The target is a cysteine-rich secretory protein family protein from Actinomycetes, or possibly one domain of it.

Target sequence: MVLLTNAARARVGCAPLRVDDRLRSVAHAHSADMAARDYFGHNTPDGRTPWDRIRAAGYDAPAAENIARGQQTPQDVTRAWLDSRGHRENMLNCKIKAIGVGAHIGPGGPWWTQDFGYR

Starting minibinder sequence: MKKYFMMFNPEKGEYEVVAEIEDILIIYRNGKFEVYDREKGEYASEEDKEKFIEKYKDEIEEFKKEYLQ

Modelled complex:
């Protein structure tokens, strides 16, 4: 997914995103939590926002989050996000510097999370 | 089976929730519905939009019930 995102960014003249281990860890945890607690949303059932989760991991410059459920491959989810104006705008924001991606495979999924940061 | 996606970007004040249904995306963006025709690679005309909404009305109703109430 990171390679596909960076390919799309190159076509519009943006610098490639760097993987940040904290964003990656948060993205994986959110995908797993959506599966474990059977919800689909940016906020956890106990009310934590993407910023709460990202900052709790020690990353202080969160920019955006994309999530998906049901797409079977990274290619499918990336294409679907790029076809949607709001999701595309998150991916193609040239001011964003860092990315973390996580997926969870299981019944009712897959679940996909793409977290972005300015640093 | 069910394919959904959402975005979060509070700096833009944008809200977008999407259902991927076969060959289209049903997009709820800033209080309005849009239809993206993935086979054509473009947003649907008003005429085609009405056709897709009727064709997939059960799937769209489920999407509305789960995410747009």
């Amino acid at each position: 997914m990171v390679l596909l995102t960076n390919a799309a960014r190159a076509r519009v003249g943006c610098a490639p995103l760097r993987v940040d281990d904290r964003l990656r860890s948060v993205a994986h945890a959110h995908s797993a939590d959506m599966a474990a607690r059977d919800y689909f949303g940016h906020n956890t059932p106990d009310g934590r926002t993407p910023w709460d989760r990202i900052r709790a991991a020690g990353y202080d410059a969160p920019a955006a989050e994309n999530i998906a459920r049901g797409q079977q491959t990274p290619q499918d989810v990336t294409r679907a996000w790029l076809d949607s104006r709001g999701h595309r705008e998150n991916m193609l924001n040239c001011k964003i510097k860092a990315i973390g991606v996580g997926a969870h495979i299981g019944p009712g999924g897959p679940w996909w999370t793409q977290d972005f940061g300015y640093r | 089976m069910k394919k959904y996606f959402m975005m979060f970007n509070p700096e833009k004040g944008e809200y977008e929730v999407v259902a991927e249904i076969e060959d289209i995306l049903i997009i709820y963006r800033n209080g309005k519905f849009e239809v993206y025709d993935r086979e054509k690679g473009e947003y649907a005309s008003e005429e085609d939009k009405e056709k897709f909404i009727e064709k997939y009305k059960d799937e769209i109703e489920e999407f509305k019930k789960e995410y747009l109430q």

The structures and binding outcomes described here are all computed, not measured.

## Mutant 1: F5L

Swapping F5 for leucine in the binder's first strand gives a far better predicted binder. The phenylalanine lies against the target's A68, A80, W81, S84 and H87, and leucine keeps all of these but S84. Binder E16 also stops packing against target G86. With no contact gained, a plausible inference is that this largely hydrophobic pocket fits a smaller aliphatic group more comfortably than a rigid ring. F5L becomes the baseline.

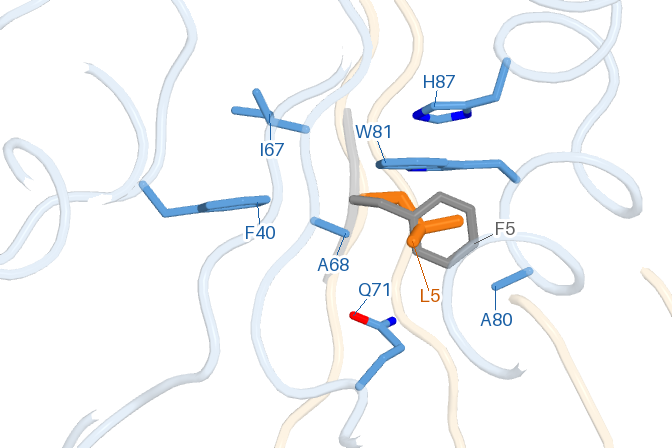
F5L beside target A68, A80, W81 and H87, with the old side chain gray, the new one orange and the target's residues blue. Dashes in these pictures mark polar contacts in a single prediction; the text goes by what most predictions agree on, which may be fewer bonds.

## Mutant 2: Y4S

Y4S, one position earlier in the strand, is predicted to weaken binding greatly. Serine, like tyrosine, touches target F40 and forms a backbone hydrogen bond with target R69. The contact partners alone do not explain the result, but serine probably covers much less of F40 than an aromatic ring does. Y4 stays.

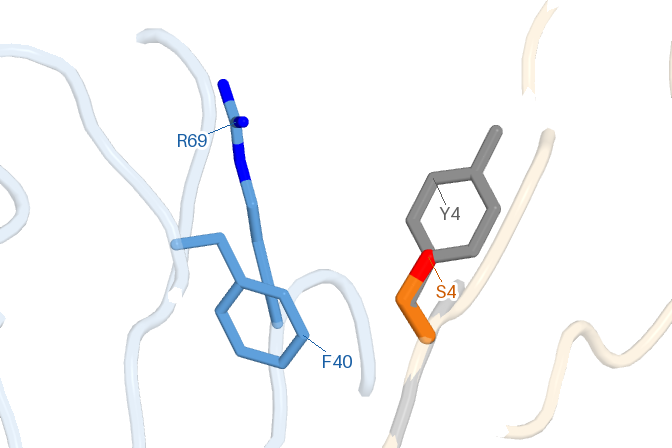
Y4S with target F40 and R69.

## Mutant 3: L25F

With L25F in its third strand, the design is a poorer predicted binder. Leucine rests on target D83 and S84, and phenylalanine reaches A80 as well. Elsewhere, however, binder L5 loses target A68, binder E16 loses its hydrogen bond to the backbone of target G86, and binder E34 loses its salt bridge with target R85. The larger ring seems to gain its contact by unsettling others, and the swap is dropped.

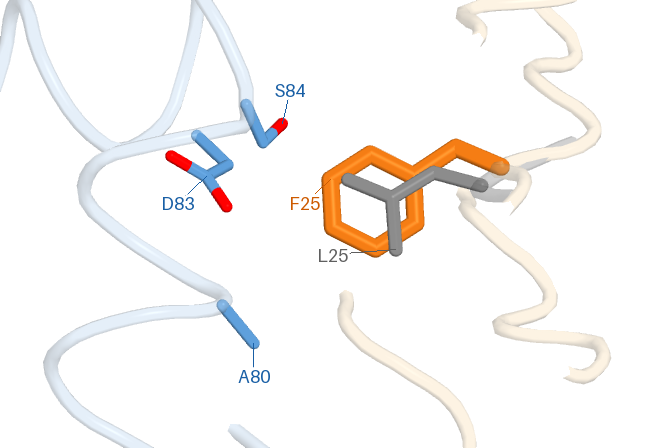
L25F next to target A80, D83 and S84.

## Mutant 4: L5M

Predicted binding is essentially unchanged by L5M. Methionine meets the same target residues as leucine: A68, A80, W81 and H87. The pocket appears to accept either flexible hydrophobic side chain, and the baseline keeps leucine.

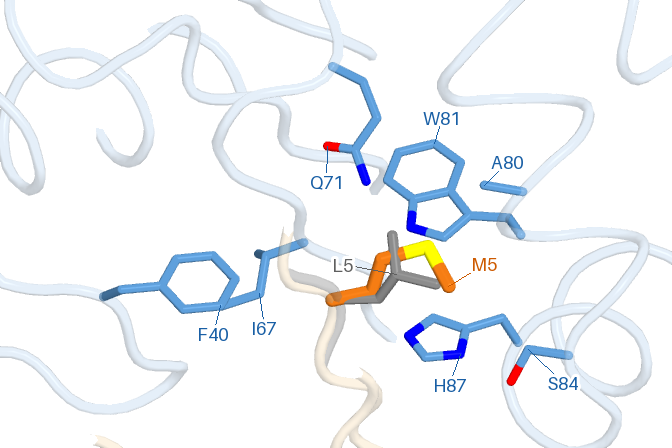
L5M among target residues including A80, W81 and H87.

## Mutant 5: P10K

P10K, in the loop after the first strand, is predicted to strengthen binding. Proline contacts only target W51. Lysine keeps that contact, extends to P62 and A63, and forms a backbone hydrogen bond with A63, although it brings a positive charge near target R55. Binder Y15 now packs against target H42, while binder M6 loses a backbone hydrogen bond to H42 and binder E11 stops packing against target Y118.

Proline has no backbone NH and restricts the chain's shape, so replacing it may help the loop pair with the target's strand. The baseline now carries F5L/P10K.

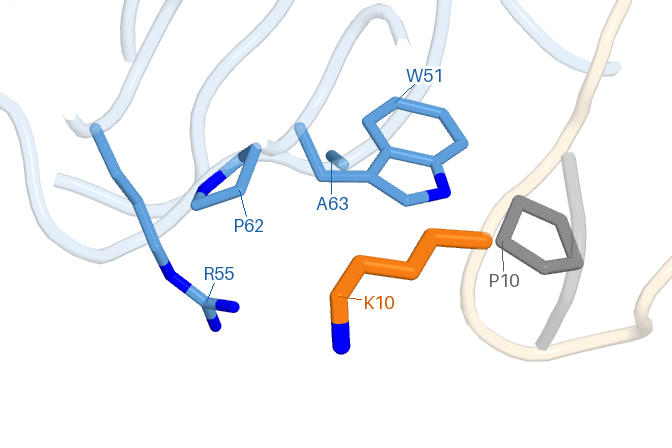
P10K with target W51, R55, P62 and A63.

## Mutant 6: M6Q

The first-strand swap M6Q makes little difference to predicted binding. Glutamine retains methionine's packing against target F40, H42 and I67 and its backbone hydrogen bonds with I67 and H87. It gives up target G41 but hydrogen-bonds to the backbone of F40. A polar side chain of similar length seems an even trade, and M6 remains.

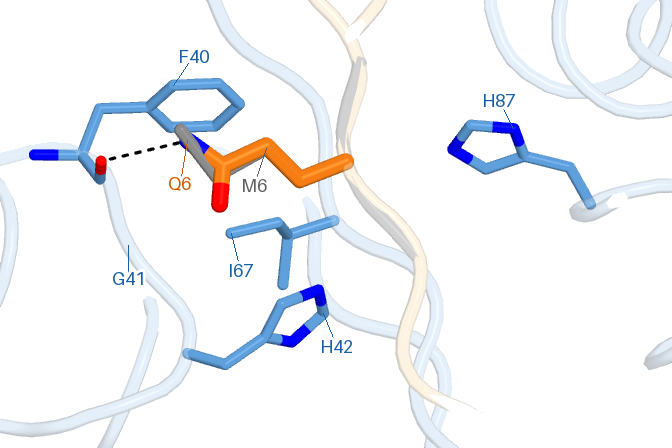
M6Q alongside target F40, G41, H42, I67 and H87.

## Mutant 7: M7S

M7S yields about as good a predicted binder as the baseline. Serine loses methionine's contact with target G86, but still touches H87 and keeps the backbone hydrogen bonds to H42 and H87. Binder R29 gains packing against target R85. Position 7 probably contributes mainly through its backbone. The swap is not kept.

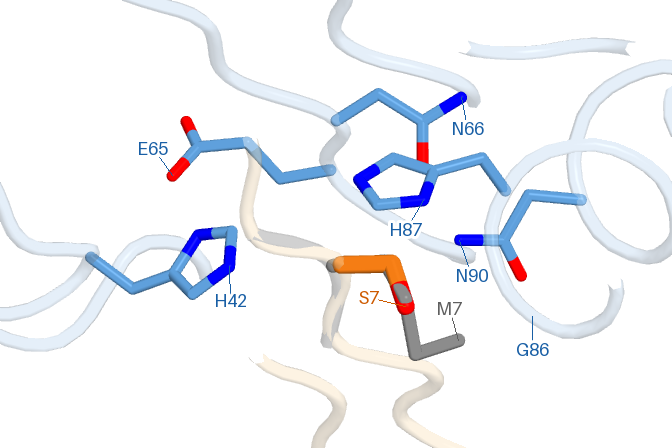
M7S near target H42, G86 and H87.

## Mutant 8: F8I

Further along the strand, F8I leaves predicted binding about level. Isoleucine loses target P50 but still packs against H42 and W51, preserves the backbone hydrogen bonds with H42 and E65, and adds one to N90. The salt bridge with target E89 passes from binder K12 to binder R29. A smaller hydrophobic group appears sufficient here, though the baseline retains F8.

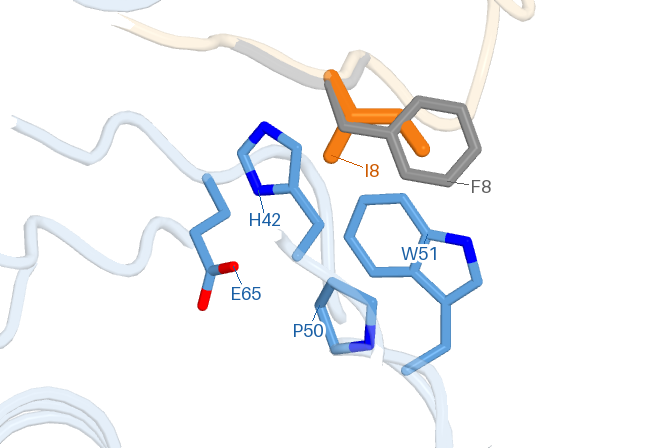
F8I with target H42, P50, W51 and E65.

## Mutant 9: Y36F

Y36F, in the fourth strand, has no clear effect on predicted binding. Either ring lies against target D83, which suggests that the tyrosine hydroxyl adds little. The baseline is unchanged.

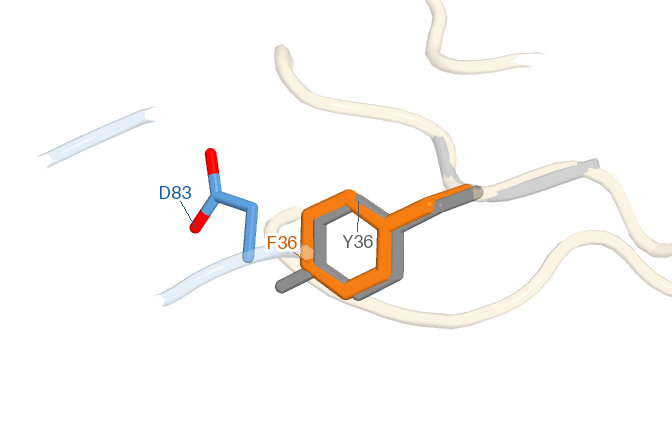
Y36F beside target D83.

## Mutant 10: K3T

Near the start of the first strand, K3T is predicted to weaken binding. Both side chains touch target G70 and Q71, and binder E20 even gains contact with target A80. These contacts offer no clear explanation, though lysine's length or charge may supply something that threonine lacks. K3 is retained.

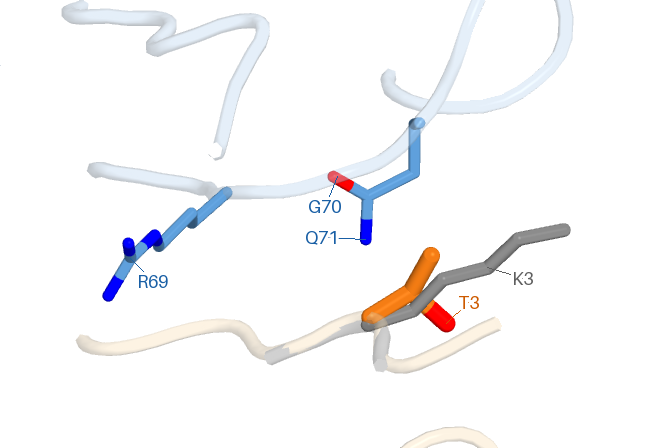
K3T next to target R69, G70 and Q71.

## Mutant 11: K10M

The loop swap K10M makes a poorer predicted binder. Methionine keeps lysine's packing and the backbone hydrogen bond with target A63, adds target P50 and A64, and removes the like-charge pairing with R55. Yet binder F8 loses P50, while gaining a backbone hydrogen bond to target N90, and binder K12 loses its salt bridge with target E89.

The extra packing may come at the expense of neighboring residues. The result also suggests that simply removing proline is not the whole benefit of K10, which stays.

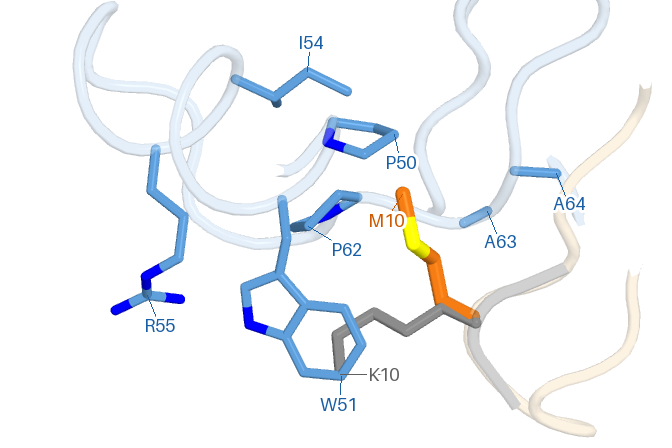
K10M with target P50, W51, R55, P62, A63 and A64.

## Mutant 12: E20R

Reversing a charge in the second strand with E20R gives a far poorer predicted binder. Glutamate hydrogen-bonds to target Q71, whereas arginine finds no stable partner. The losses spread: binder L25 leaves target D83 and S84, and binder Y36 also leaves D83. E20 may therefore help seat the binder's sheet against this target helix, and it is kept.

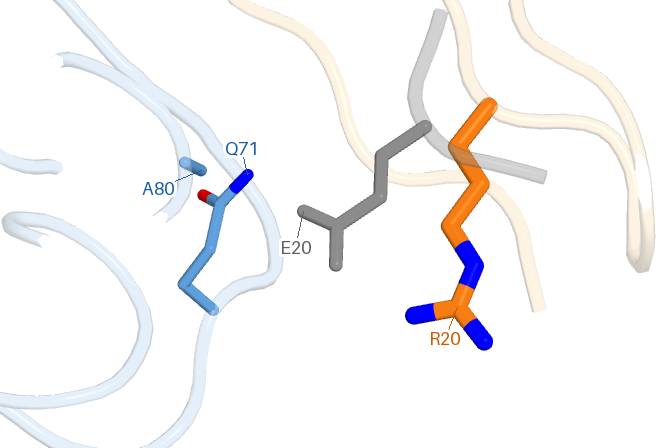
E20R near target Q71 and A80.

## Mutant 13: E20K

E20K is also predicted to weaken binding sharply. The modelled complex is too uncertain to say what lysine touches in place of glutamate's hydrogen bond with target Q71. Together with E20R, this suggests that a long, positive side chain is a poor substitute here. The baseline keeps E20.

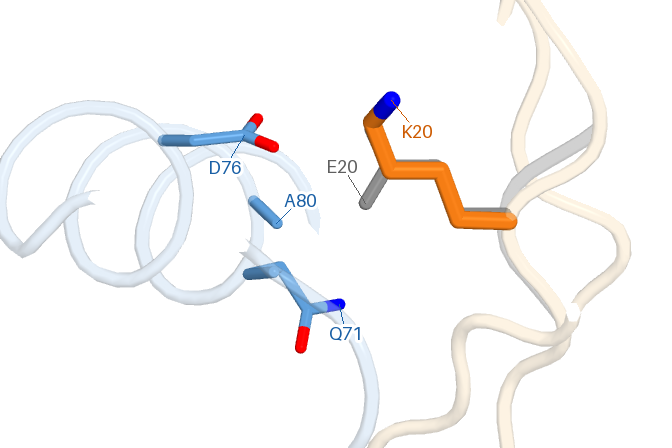
E20K with target Q71, D76 and A80.

## Mutant 14: M1F

At the binder's N-terminus, M1F is roughly neutral for predicted binding. Methionine only grazes target G70 and G109, and phenylalanine makes no lasting contact. Binder R29 picks up a salt bridge with target E89, to no evident benefit. Position 1 seems peripheral, and the swap is set aside.

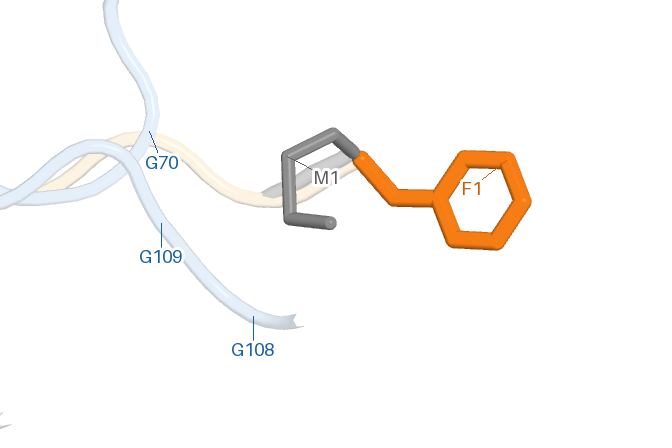
M1F near target G70, G108 and G109.

## Mutant 15: Y4S

Made this time on the F5L/P10K baseline, Y4S again produces a much poorer predicted binder. Serine still touches target F40 and keeps the backbone hydrogen bond with R69. Along the strand, however, binder K3, M6 and F8 lose their packing against target Q71, G41 and P50, respectively. Tyrosine, which favors strand conformations, may steady this whole segment besides covering F40. It stays in place.

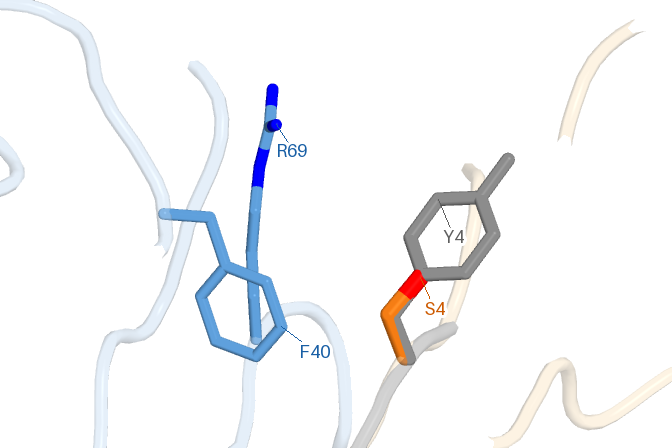
Y4S beside target F40 and R69.

## Mutant 16: R38A

A large drop in predicted binding follows R38A, in the loop after the fourth strand. Arginine forms a salt bridge with target D83 despite lying near the positive target R79. Alanine removes both interactions and only brushes D83. The salt bridge is evidently worth more than the nearby repulsion costs, so R38 remains.

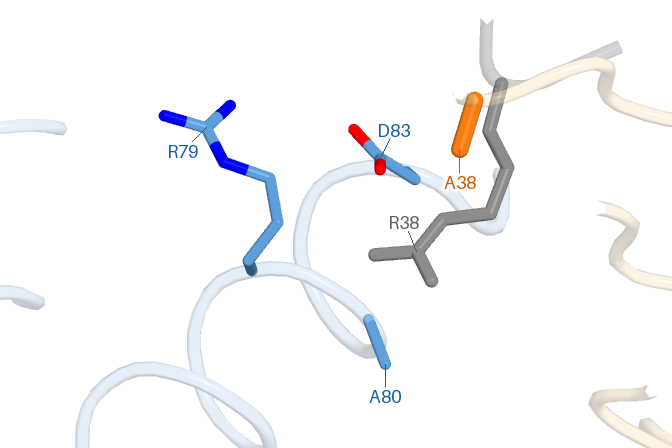
R38A with target R79, A80 and D83.

## Mutant 17: E11D

Shortening a loop side chain with E11D leaves predicted binding much as it was. Aspartate preserves the hydrogen bond to target Y118 and also packs against it. Either carboxylate appears able to reach this partner, and the baseline keeps E11.

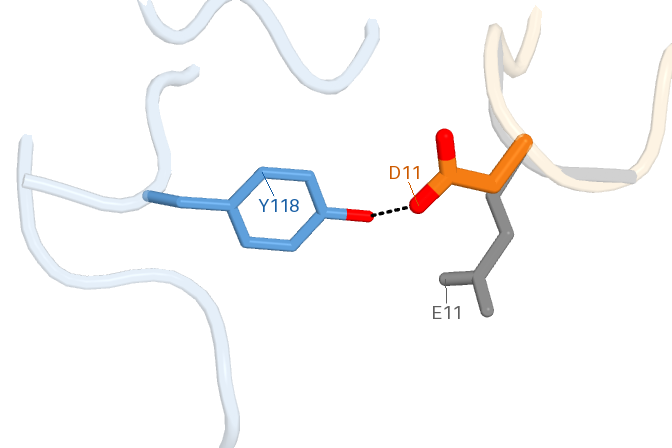
E11D next to target Y118.

## Mutant 18: L5V

L5V is predicted to weaken binding substantially. Valine still meets target A68, W81 and H87 but no longer reaches A80. Binder E16 trades its hydrogen bond with target S84 for contacts with H87, and binder I27 comes to touch S84.

The pocket seems to have a preferred size: valine is probably too short and phenylalanine too bulky or rigid, while leucine and methionine fit. L5 is retained.

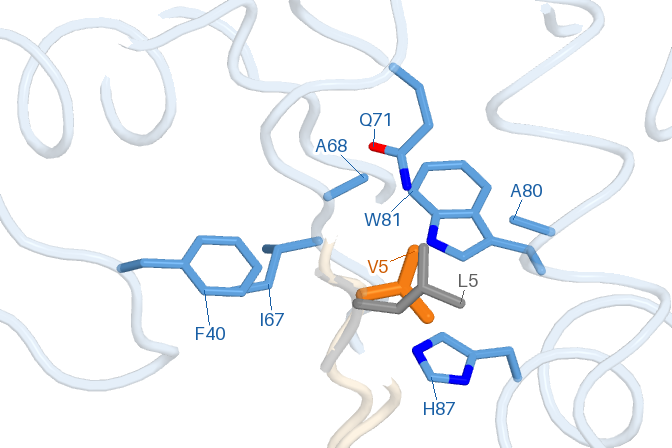
L5V among target A68, A80, W81 and H87.

## Mutant 19: Y43E

With Y43E in the fifth strand, predicted binding stays about the same. Tyrosine packs against target R85 and hydrogen-bonds to its backbone. Glutamate, despite a charge complementary to arginine, holds no persistent contact. The tyrosine's interactions appear dispensable, but the swap brings no gain and is not adopted.

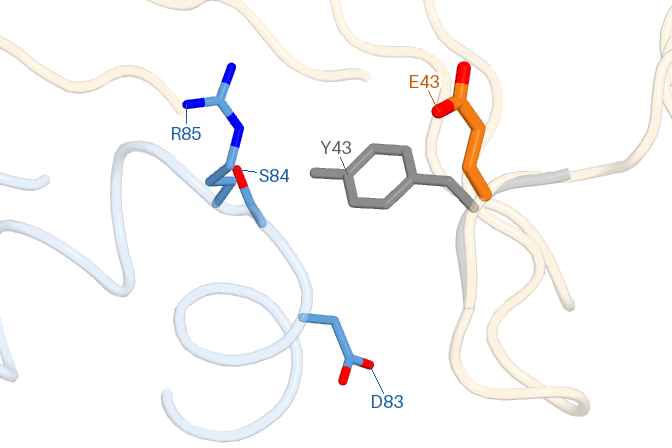
Y43E near target D83, S84 and R85.

## The resulting design

The best design is F5L/P10K, a far better predicted binder than the starting sequence, with a confidently modelled interface.

Final sequence: MKKYLMMFNKEKGEYEVVAEIEDILIIYRNGKFEVYDREKGEYASEEDKEKFIEKYKDEIEEFKKEYLQ

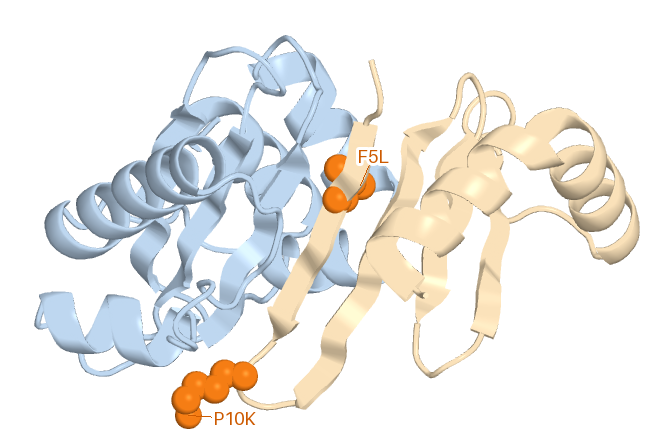
The whole final complex, with the target pale blue, the binder pale orange and the side chains changed from the start shown as orange spheres.

## What the target wants from a binder

The predictions favor a binder strand that pairs with the target's strand, with backbone hydrogen bonds from binder positions 4, 6 and 8, and the following loop position 10, to target R69, I67, E65 and A63. Along this stretch they favor lysine over threonine at 3, tyrosine at 4 against target F40, and leucine or methionine at 5 in the pocket formed by target A68, A80, W81 and H87. At 10, lysine does better than proline or methionine.

Beyond that strand, the favored binder residues are glutamate at 20 for target Q71, leucine at 25 against target D83 and S84, and arginine at 38 for the salt bridge with D83. Binder positions 1, 6, 7, 8, 11, 36 and 43 each tolerate the single swap tried there.

The predictions argue against serine at 4, valine or phenylalanine at 5, a positive side chain at 20, phenylalanine at 25 and alanine at 38. They also caution against adding packing for its own sake, since a side chain that touches more of the target can cost its neighbors their contacts.